The target is the TrkA C-terminal domain protein from Peptoniphilus, possibly one domain of a longer chain: MYEHNVEENGKLKDKLIKDISFPVNLMIVEIDRGTEKIVPKGDTKLMSGDKLLVIAPKGDFYKVVEYFKD
The starting binder is an antibody Fv, heavy variable domain then light: VH: EVKLQESGPSLVKPSQTLSLTCSVTGDSDDYSLWSWIRQFPGNRLEYMGFVLSSGNAYYNPSLKSRISITRDTSKNQYYLDLNSVTTEDTAVYYCANILDFYWGQGTTVTVSS VL: DIELTQSPATLSVTPGNSVSISCRASQSLEGSNSNRFLFWYQQKSHESPRLLIKYLNELESGIPSRFSGSGSGTDFTLSINSVETEDLAVYFCQQFVQNILTFGGGTKLEIK

Co-folded model of the target and the binder:
Amino acid sequence: MYEHNVEENGKLKDKLIKDISFPVNLMIVEIDRGTEKIVPKGDTKLMSGDKLLVIAPKGDFYKVVEYFKD
Amino acid sequence: EVKLQESGPSLVKPSQTLSLTCSVTGDSDDYSLWSWIRQFPGNRLEYMGFVLSSGNAYYNPSLKSRISITRDTSKNQYYLDLNSVTTEDTAVYYCANILDFYWGQGTTVTVSS
Amino acid sequence: DIELTQSPATLSVTPGNSVSISCRASQSLEGSNSNRFLFWYQQKSHESPRLLIKYLNELESGIPSRFSGSGSGTDFTLSINSVETEDLAVYFCQQFVQNILTFGGGTKLEIK
Repeated sequence: MYEHNVEENGKLKDKLIKDISFPVNLMIVEIDRGTEKIVPKGDTKLMSGDKLLVIAPKGDFYKVVEYFKD
Repeated sequence: EVKLQESGPSLVKPSQTLSLTCSVTGDSDDYSLWSWIRQFPGNRLEYMGFVLSSGNAYYNPSLKSRISITRDTSKNQYYLDLNSVTTEDTAVYYCANILDFYWGQGTTVTVSS
Repeated sequence: DIELTQSPATLSVTPGNSVSISCRASQSLEGSNSNRFLFWYQQKSHESPRLLIKYLNELESGIPSRFSGSGSGTDFTLSINSVETEDLAVYFCQQFVQNILTFGGGTKLEIK
């Protein structure tokens, strides 16, 4: 599992989860939005400052890191 | 190699709380999805919930008012408490790590007067 | 809630023949790679479930290549080519979406 912070200038800002095509077997299982923790749905919009808890197969870790860098 | 072992009572009376322990041996990741799953007579499997290393737990909505899953990292154990049991809670209870695909052997719990 | 419906409930097959087991989701497994978090298990009598297929179509290590998984959207299939007598078991599909794990009702494979 990996954490990712949604950046103000990042590619995920303001995207609905259902509209994102992830390149590896990953899933967002939790969004920490400061005052609350959210179970994401397809229509959940990602916002700047969101902390994403991500799961993926062990062998795909660096692919997950690479995806979230860009 | 990770091994999971369920322990607890095999017989519980209606209205009581069912309490089970999962003991984990071997190396495990801090971010594993440690879960409880039960299998009713007739083979139906039901996911009960999981707990994260953070202590955050996520439950099957059908159980949400009756269930608690907690962990003790110092003992490498995690726990199931199921309140107000009825005969319909009679099942084989498994502890499992779903992402790494480890399952315990299961423990049979009968709820009966 | 997403429900998984397996069909048939029971299959009886002569060794050497091929079978398919269906798993249907009550709603599409879309967004956030939800289709990829679909798994197949084999359970023999008096044993815990054993993983066969992970992430929709990836064969688990040590599982014979006669097992394969496929599907998308709401319809998923476990295929067993040239069934062997040791394949006597109950087979389950399982999905993980929105922090909920759902299992199919199981398909019992009997050998003639």

Structures and effects alike are computed: each effect comes from comparing how a structure prediction model rates the interfaces, and nothing here is measured. Residues are numbered straight along each chain as shown, not by an antibody scheme.

The site on the target mixes greasy and charged surface. Strand residues Met27, Val29, Leu53 and Ile55 offer hydrophobic contacts, with Met1, Phe22, Leu26 and Val39 nearby in loops. Around them sit the acid Glu30 and the lysines Lys18, Lys37, Lys41 and Lys58. In the starting model, heavy Asn56 and Tyr58 hydrogen-bond to Glu30, heavy Leu33 and Leu52 pack on Met1, and heavy Leu99 packs on Ile55. The light chain covers the other side, with Phe37 on Asn25, Leu26 and Met27, Phe96 on Met27, Val29 and Ile55, and Asn99 against Val29 and Val39.

The first design makes one edit, light Gln98Glu, in CDR-L3. It ranks higher than the start and becomes the parent. Gln98 packs on the target's Lys41, and Glu98 keeps that contact. What changes is the charge: a neutral side chain becomes an acid beside a lysine, and that attraction probably accounts for the gain. Elsewhere, light Asn33 loses a hydrogen bond to the backbone of Val24.

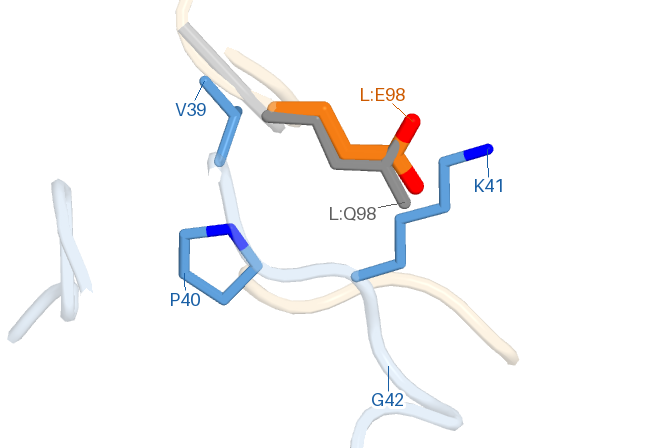
Light Gln98Glu near target Val39, Pro40, Lys41 and Gly42, with the old side chain in gray, the new one in orange and the target's residues in blue. Only one of the repeated predictions is pictured each time, with dashes for its possible hydrogen bonds; the text follows the consensus of the predictions, so the two can differ.

Next come heavy Asp30Thr/Tyr31Ile, in CDR-H1, with light Arg36Thr/Tyr55Trp, in CDR-L1 and CDR-L2. This design ranks lower, so the parent stays. Heavy Tyr31 packs on Lys58 and Phe61 of the target, while Ile31 keeps only Lys58. Heavy Thr30 hydrogen-bonds to the backbone of Lys58, replacing a backbone-to-backbone bond between Asp30 and Met1. Light Trp55 holds Asn25 but loses Pro57, and light Thr36 makes no steady contact. The whole pose also shifts, and heavy Asn56 loses its bond to Glu30. One plausible cost is that lost polar contact, though four edits together leave the blame unassigned.

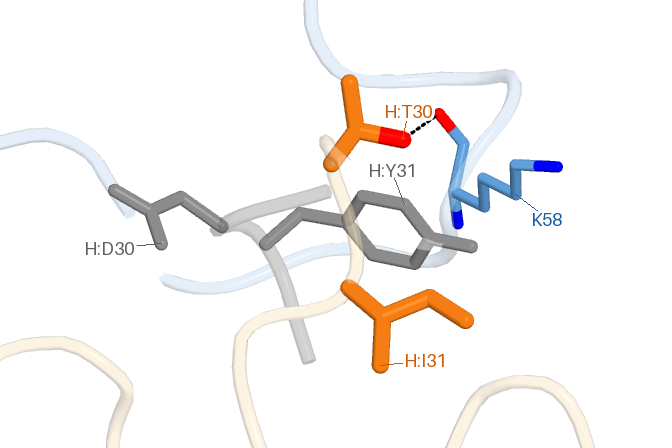
Heavy Tyr31Ile and Asp30Thr near target Lys58, with the old binder laid onto the new pose.

Heavy Leu33Val/Asp100Gly and light Gly31Val touch CDR-H1, CDR-H3 and CDR-L1. The result ranks far lower, and the parent is kept. In the parent, heavy Leu33 packs on Ile55, heavy Asp100 lies at the edge of Lys58, and light Gly31 only grazes Lys18. The model does not settle on a reliable placement for the edited binder, so there are no new contacts to compare. Losing an acid near Lys58 may contribute, but the three edits cannot be separated.

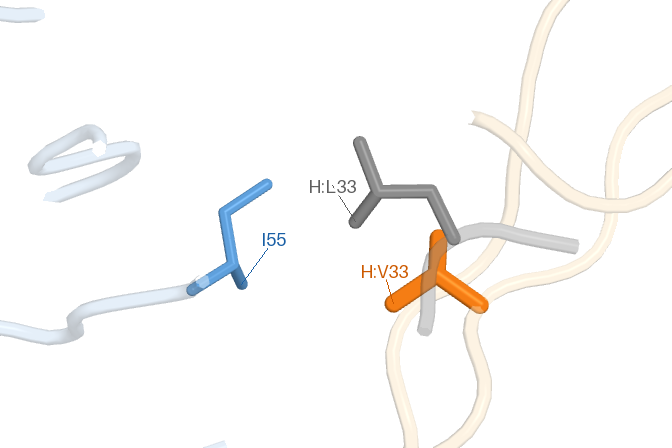
Heavy Leu33Val beside target Ile55, with the variant laid onto the earlier design's pose.

Three heavy-chain edits follow: Asn56Arg/Tyr58Thr in CDR-H2 and Leu99Ile in CDR-H3. The design ranks lower and is not carried forward. Arg56 gains a salt bridge with the target's Glu30, yet it also brings a positive charge close to Lys37. Tyr58, which hydrogen-bonds to Glu30 and packs on Val39, gives way to a threonine with no steady contact. Ile99 still packs on Ile55. The likeliest reason is that threonine is too small to replace tyrosine's contacts, although the repulsion at Lys37 could also matter.

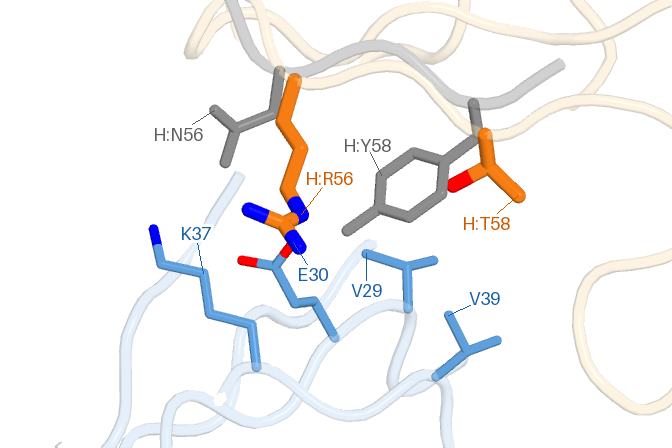
Heavy Asn56Arg and Tyr58Thr around target Val29, Glu30, Lys37 and Val39.

Light Asn33Asp/Ser34Asn/Phe37Tyr all fall in CDR-L1. This trio ranks far lower, leaving the parent in place. Only Phe37 has firm contacts beforehand, packing on Asn25, Leu26 and Met27; Asn33 and Ser34 have none that are steady. Tyrosine keeps the ring but adds a polar group where the neighbors are partly greasy, which may be unwelcome. That remains a guess, since the edited interface is not modelled with confidence.

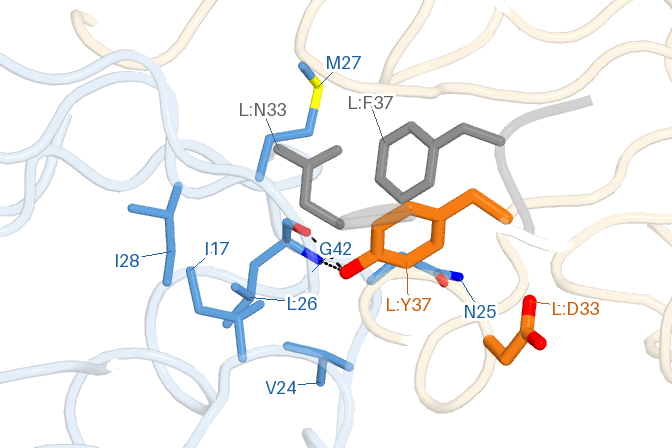
Light Phe37Tyr and Asn33Asp near target Ile17, Val24, Asn25, Leu26, Met27, Ile28 and Gly42.

Another design combines heavy Asp29Tyr/Asp100Arg with light Asn33Tyr. It ranks far lower, and the parent is unchanged. Both heavy aspartates sit at the fringe of Lys58, whereas light Asn33 has no steady contact. Arg100 would put a positive charge where an acid had faced a lysine, a plausible source of trouble. The new pose is too uncertain to show which edit matters most.

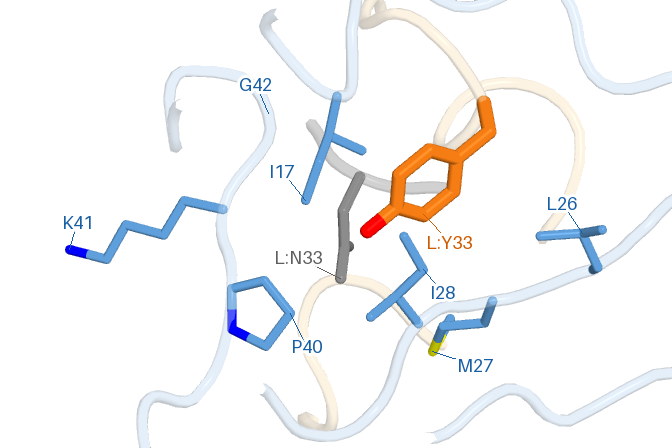
Light Asn33Tyr near target Ile17, Leu26, Met27, Ile28, Pro40, Lys41 and Gly42, with the variant laid onto the earlier design's pose.

The light chain then takes Ser32Ile in CDR-L1 and Tyr55Glu in CDR-L2. Together they rank lower, so neither is kept. Ser32 moves from a marginal contact with Lys18 to an equally marginal one with Gly42 as isoleucine. The clearer change is at position 55, where tyrosine packs on Asn25 and Pro57 but glutamate only grazes Asn25. Losing the broad aromatic surface probably hurts, though the pair is not tested apart.

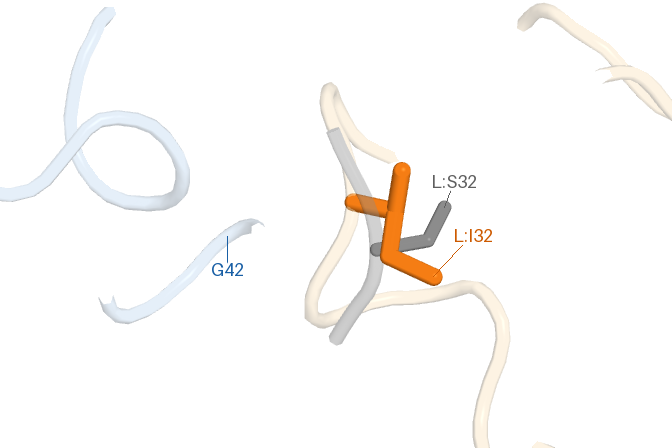
Light Ser32Ile near target Gly42.

Light Arg36Leu/Glu98Met pairs CDR-L1 with CDR-L3. This design ranks far lower and the parent remains. Arg36 only brushes Asn25, but Glu98 packs on Lys41. Methionine removes the acid that faces this lysine, which fits the drop. Leu36 may share in it, and without a dependable pose for the variant the contacts cannot decide.

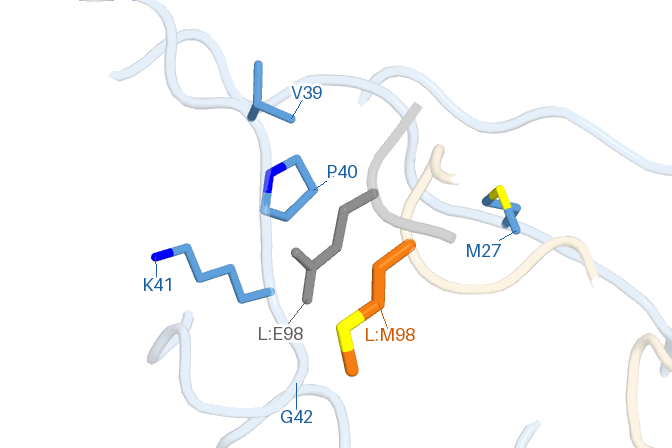
Light Glu98Met near target Met27, Val39, Pro40, Lys41 and Gly42.

Heavy Tyr31Thr/Ser53Ala/Tyr58Leu and light Asn33Glu are tried as a set. The set ranks lower, and the parent is retained. Heavy Thr31 gives up Tyr31's packing on Lys58 and Phe61. Leu58 still packs on Val39 but no longer hydrogen-bonds to Glu30. Ala53, like Ser53, makes slight contact with Met1, and light residue 33 has no steady partner either way. The loss of tyrosine's polar contact at 58 is a reasonable suspect, but the pose shifts and the edits are mixed.

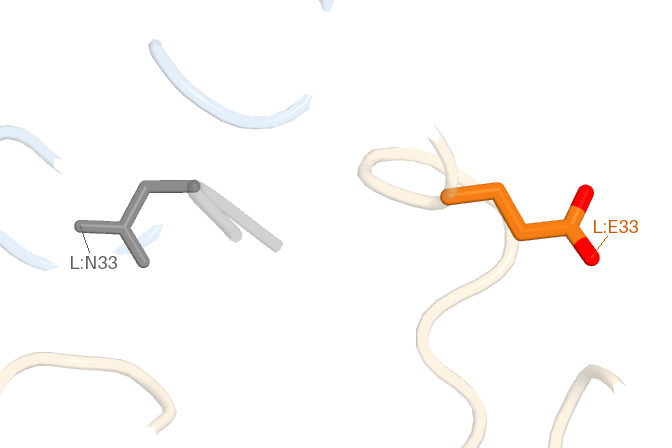
Light Asn33Glu, with the old binder laid onto the new pose and no target residue close enough to be drawn.

Heavy Tyr58Ile, in CDR-H2, is tested by itself. It ranks lower than the parent, which stays. Ile58 goes on packing against Val39 but loses the hydrogen bond to Glu30, so a greasy side chain seems to supply only half of what tyrosine does here. Light Asn33 regains a bond to the backbone of Val24, while heavy Tyr31 loses its packing on Lys58. With no second edit, the drop belongs to this substitution.

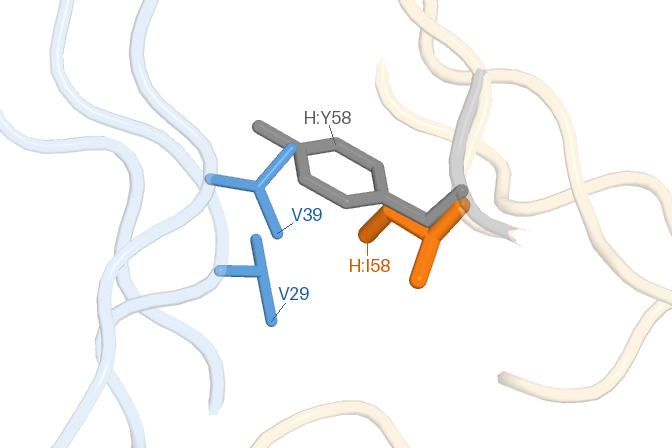
Heavy Tyr58Ile near target Val29 and Val39, with the old binder laid onto the new pose.

Light Leu29Phe/Ser32Ala are both in CDR-L1. The pair ranks higher and becomes the new parent. Neither Leu29 nor Phe29 has a steady target contact. Ser32 only grazes Lys18, whereas Ala32 packs on Phe22, perhaps because a small nonpolar side chain suits that greasy neighbor. Two salt bridges also appear, heavy Asp100 with Lys58 and light Glu30 with Lys18. The gain belongs to the pair, as neither edit is isolated.

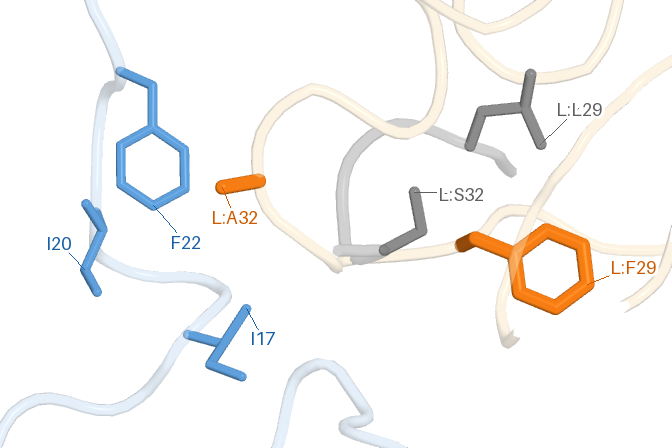
Light Ser32Ala and Leu29Phe near target Ile17, Ile20 and Phe22, with the old binder laid onto the new pose.

Heavy Asp30Glu/Tyr31Trp/Leu52Ser are joined by light Val97Tyr. The combination ranks far lower, and the parent holds. Trp31 keeps Met1 and adds Phe61, and light Tyr97 gains slight contacts with Met27 and Gly42. Against this, heavy Leu52 packs on Met1 and Leu53, and Ser52 holds neither. Replacing a greasy side chain with a small polar one is the most visible loss, though light Glu30 also drops its salt bridge with Lys18. The share of each edit is unknown.

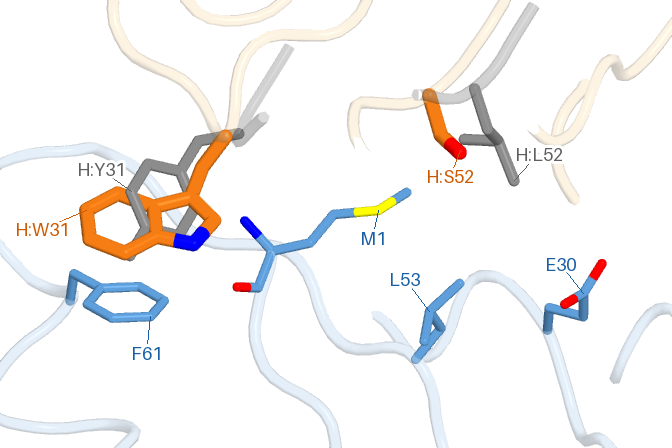
Heavy Tyr31Trp and Leu52Ser near target Met1, Glu30, Leu53 and Phe61.

Heavy Asp29Val/Tyr31Ser/Asn56Ser cover CDR-H1 and CDR-H2. This design ranks higher and becomes the parent. On paper it gives up a good deal: Asp29's salt bridge with Lys58, Tyr31's packing on Met1, and light Glu30's contacts with Lys18. In return, Ser56 hydrogen-bonds to both Glu30 and Lys37, where Asn56 bonds only to Glu30 and packs on Lys37. A small polar side chain may suit that charged pair, but the contacts do not fully explain the gain, nor say which edit brings it.

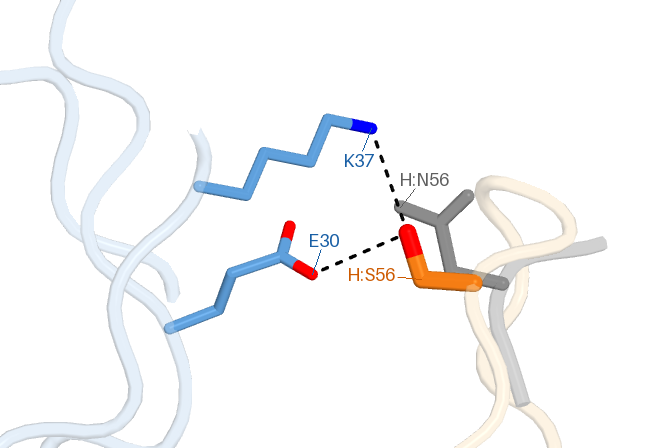
Heavy Asn56Ser near target Glu30 and Lys37.

Heavy Ser54Thr/Ala57Val/Asp100Glu and light Leu38Phe come next. They rank higher together and are carried forward as the parent. Ser54 merely grazes Glu30 and Lys37; Thr54 hydrogen-bonds to Glu30 and packs on Leu53, perhaps because threonine is both polar and partly greasy. Heavy Val57 and light Phe38 have no steady target contact, like the residues they replace. Glu100 keeps the negative charge but only skirts Lys58, losing Asp100's salt bridge. Credit stays with the group.

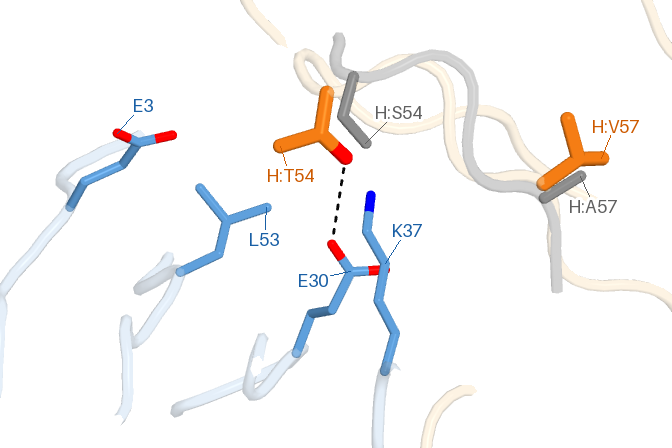
Heavy Ser54Thr and Ala57Val near target Glu3, Glu30, Lys37 and Leu53.

Heavy Leu99Ser is combined with light Ser34Ala/Leu101Ile. The design ranks level with the parent, which is kept. Leu99 packs on Ile55 and Ser99 does not, as expected when a greasy side chain becomes small and polar. Light Ala34 grazes Met27 just as Ser34 does, and position 101 has no steady contact before or after. Light Asn33 picks up packing on Val24 and Asn25, which might offset the loss at Ile55.

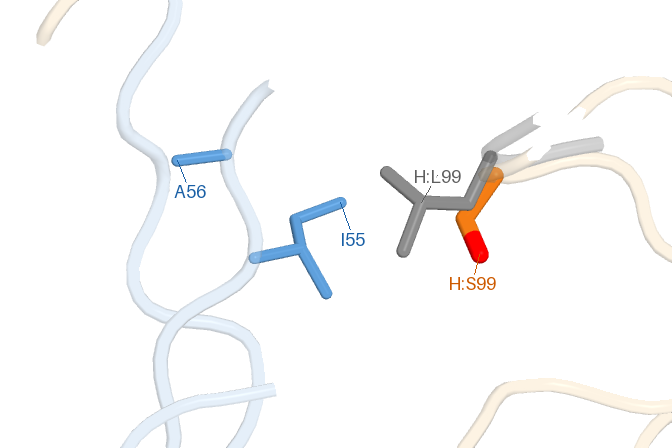
Heavy Leu99Ser near target Ile55 and Ala56.

Heavy Asp27Ile, in CDR-H1, is paired with light Asn99Val, in CDR-L3. The pair ranks lower and the parent is retained. Heavy residue 27 has no steady contact in either form. Light Asn99 hydrogen-bonds to the backbone of Val29 and packs on Val39; Val99 packs on both valines but cannot make that bond. Its loss is the likeliest cause, although light Phe96 also stops packing on Val29.

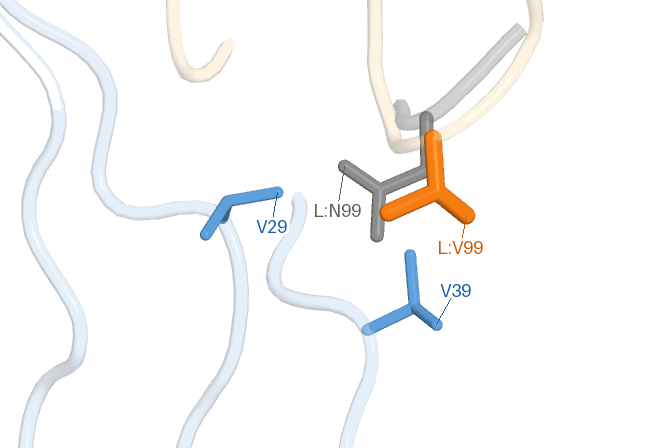
Light Asn99Val near target Val29 and Val39.

The best design overall is therefore the one carrying heavy Asp29Val/Tyr31Ser/Ser54Thr/Asn56Ser/Ala57Val/Asp100Glu and light Leu29Phe/Ser32Ala/Leu38Phe/Gln98Glu. It ranks far higher than the start, and its interface is predicted with confidence: VH: EVKLQESGPSLVKPSQTLSLTCSVTGDSVDSSLWSWIRQFPGNRLEYMGFVLSTGSVYYNPSLKSRISITRDTSKNQYYLDLNSVTTEDTAVYYCANILEFYWGQGTTVTVSS VL: DIELTQSPATLSVTPGNSVSISCRASQSFEGANSNRFFFWYQQKSHESPRLLIKYLNELESGIPSRFSGSGSGTDFTLSINSVETEDLAVYFCQQFVENILTFGGGTKLEIK

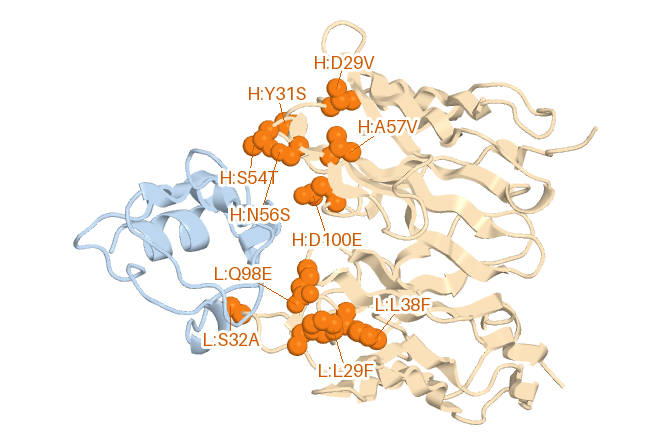
The whole final complex, with the target in pale blue, the binder in pale orange and the side chains that differ from the start as orange spheres.

What the predictions favor is a greasy core ringed by well-matched polar contacts. On the heavy chain, the firmest lesson is Tyr58: isoleucine alone ranks lower, and designs with threonine or leucine there do too, so this position wants a side chain that both packs on Val39 and hydrogen-bonds to Glu30. Leu52 should probably stay hydrophobic to cover Met1 and Leu53. Small polar residues at 54 and 56 suit Glu30 and Lys37, though their gains come in groups; an arginine at 56 risks crowding Lys37. An acid at 100 looks prudent near Lys58, since the designs with glycine or arginine there rank far lower. Position 31 is unsettled, and Leu99 may be more tolerant than its packing suggests.

On the light chain, an acid at 98 is well supported beside Lys41. Asn99 appears worth keeping for its bond to the backbone of Val29, as do Phe37 and Tyr55 for their aromatic packing. Small, nonpolar Ala32 fits beside Phe22. Asn33 and Arg36 are best left alone for now, because every design that changes either ranks lower, always in company with other edits. Above all, avoid placing positive charge near the lysines, or trading a side chain that does two jobs for one that does only one.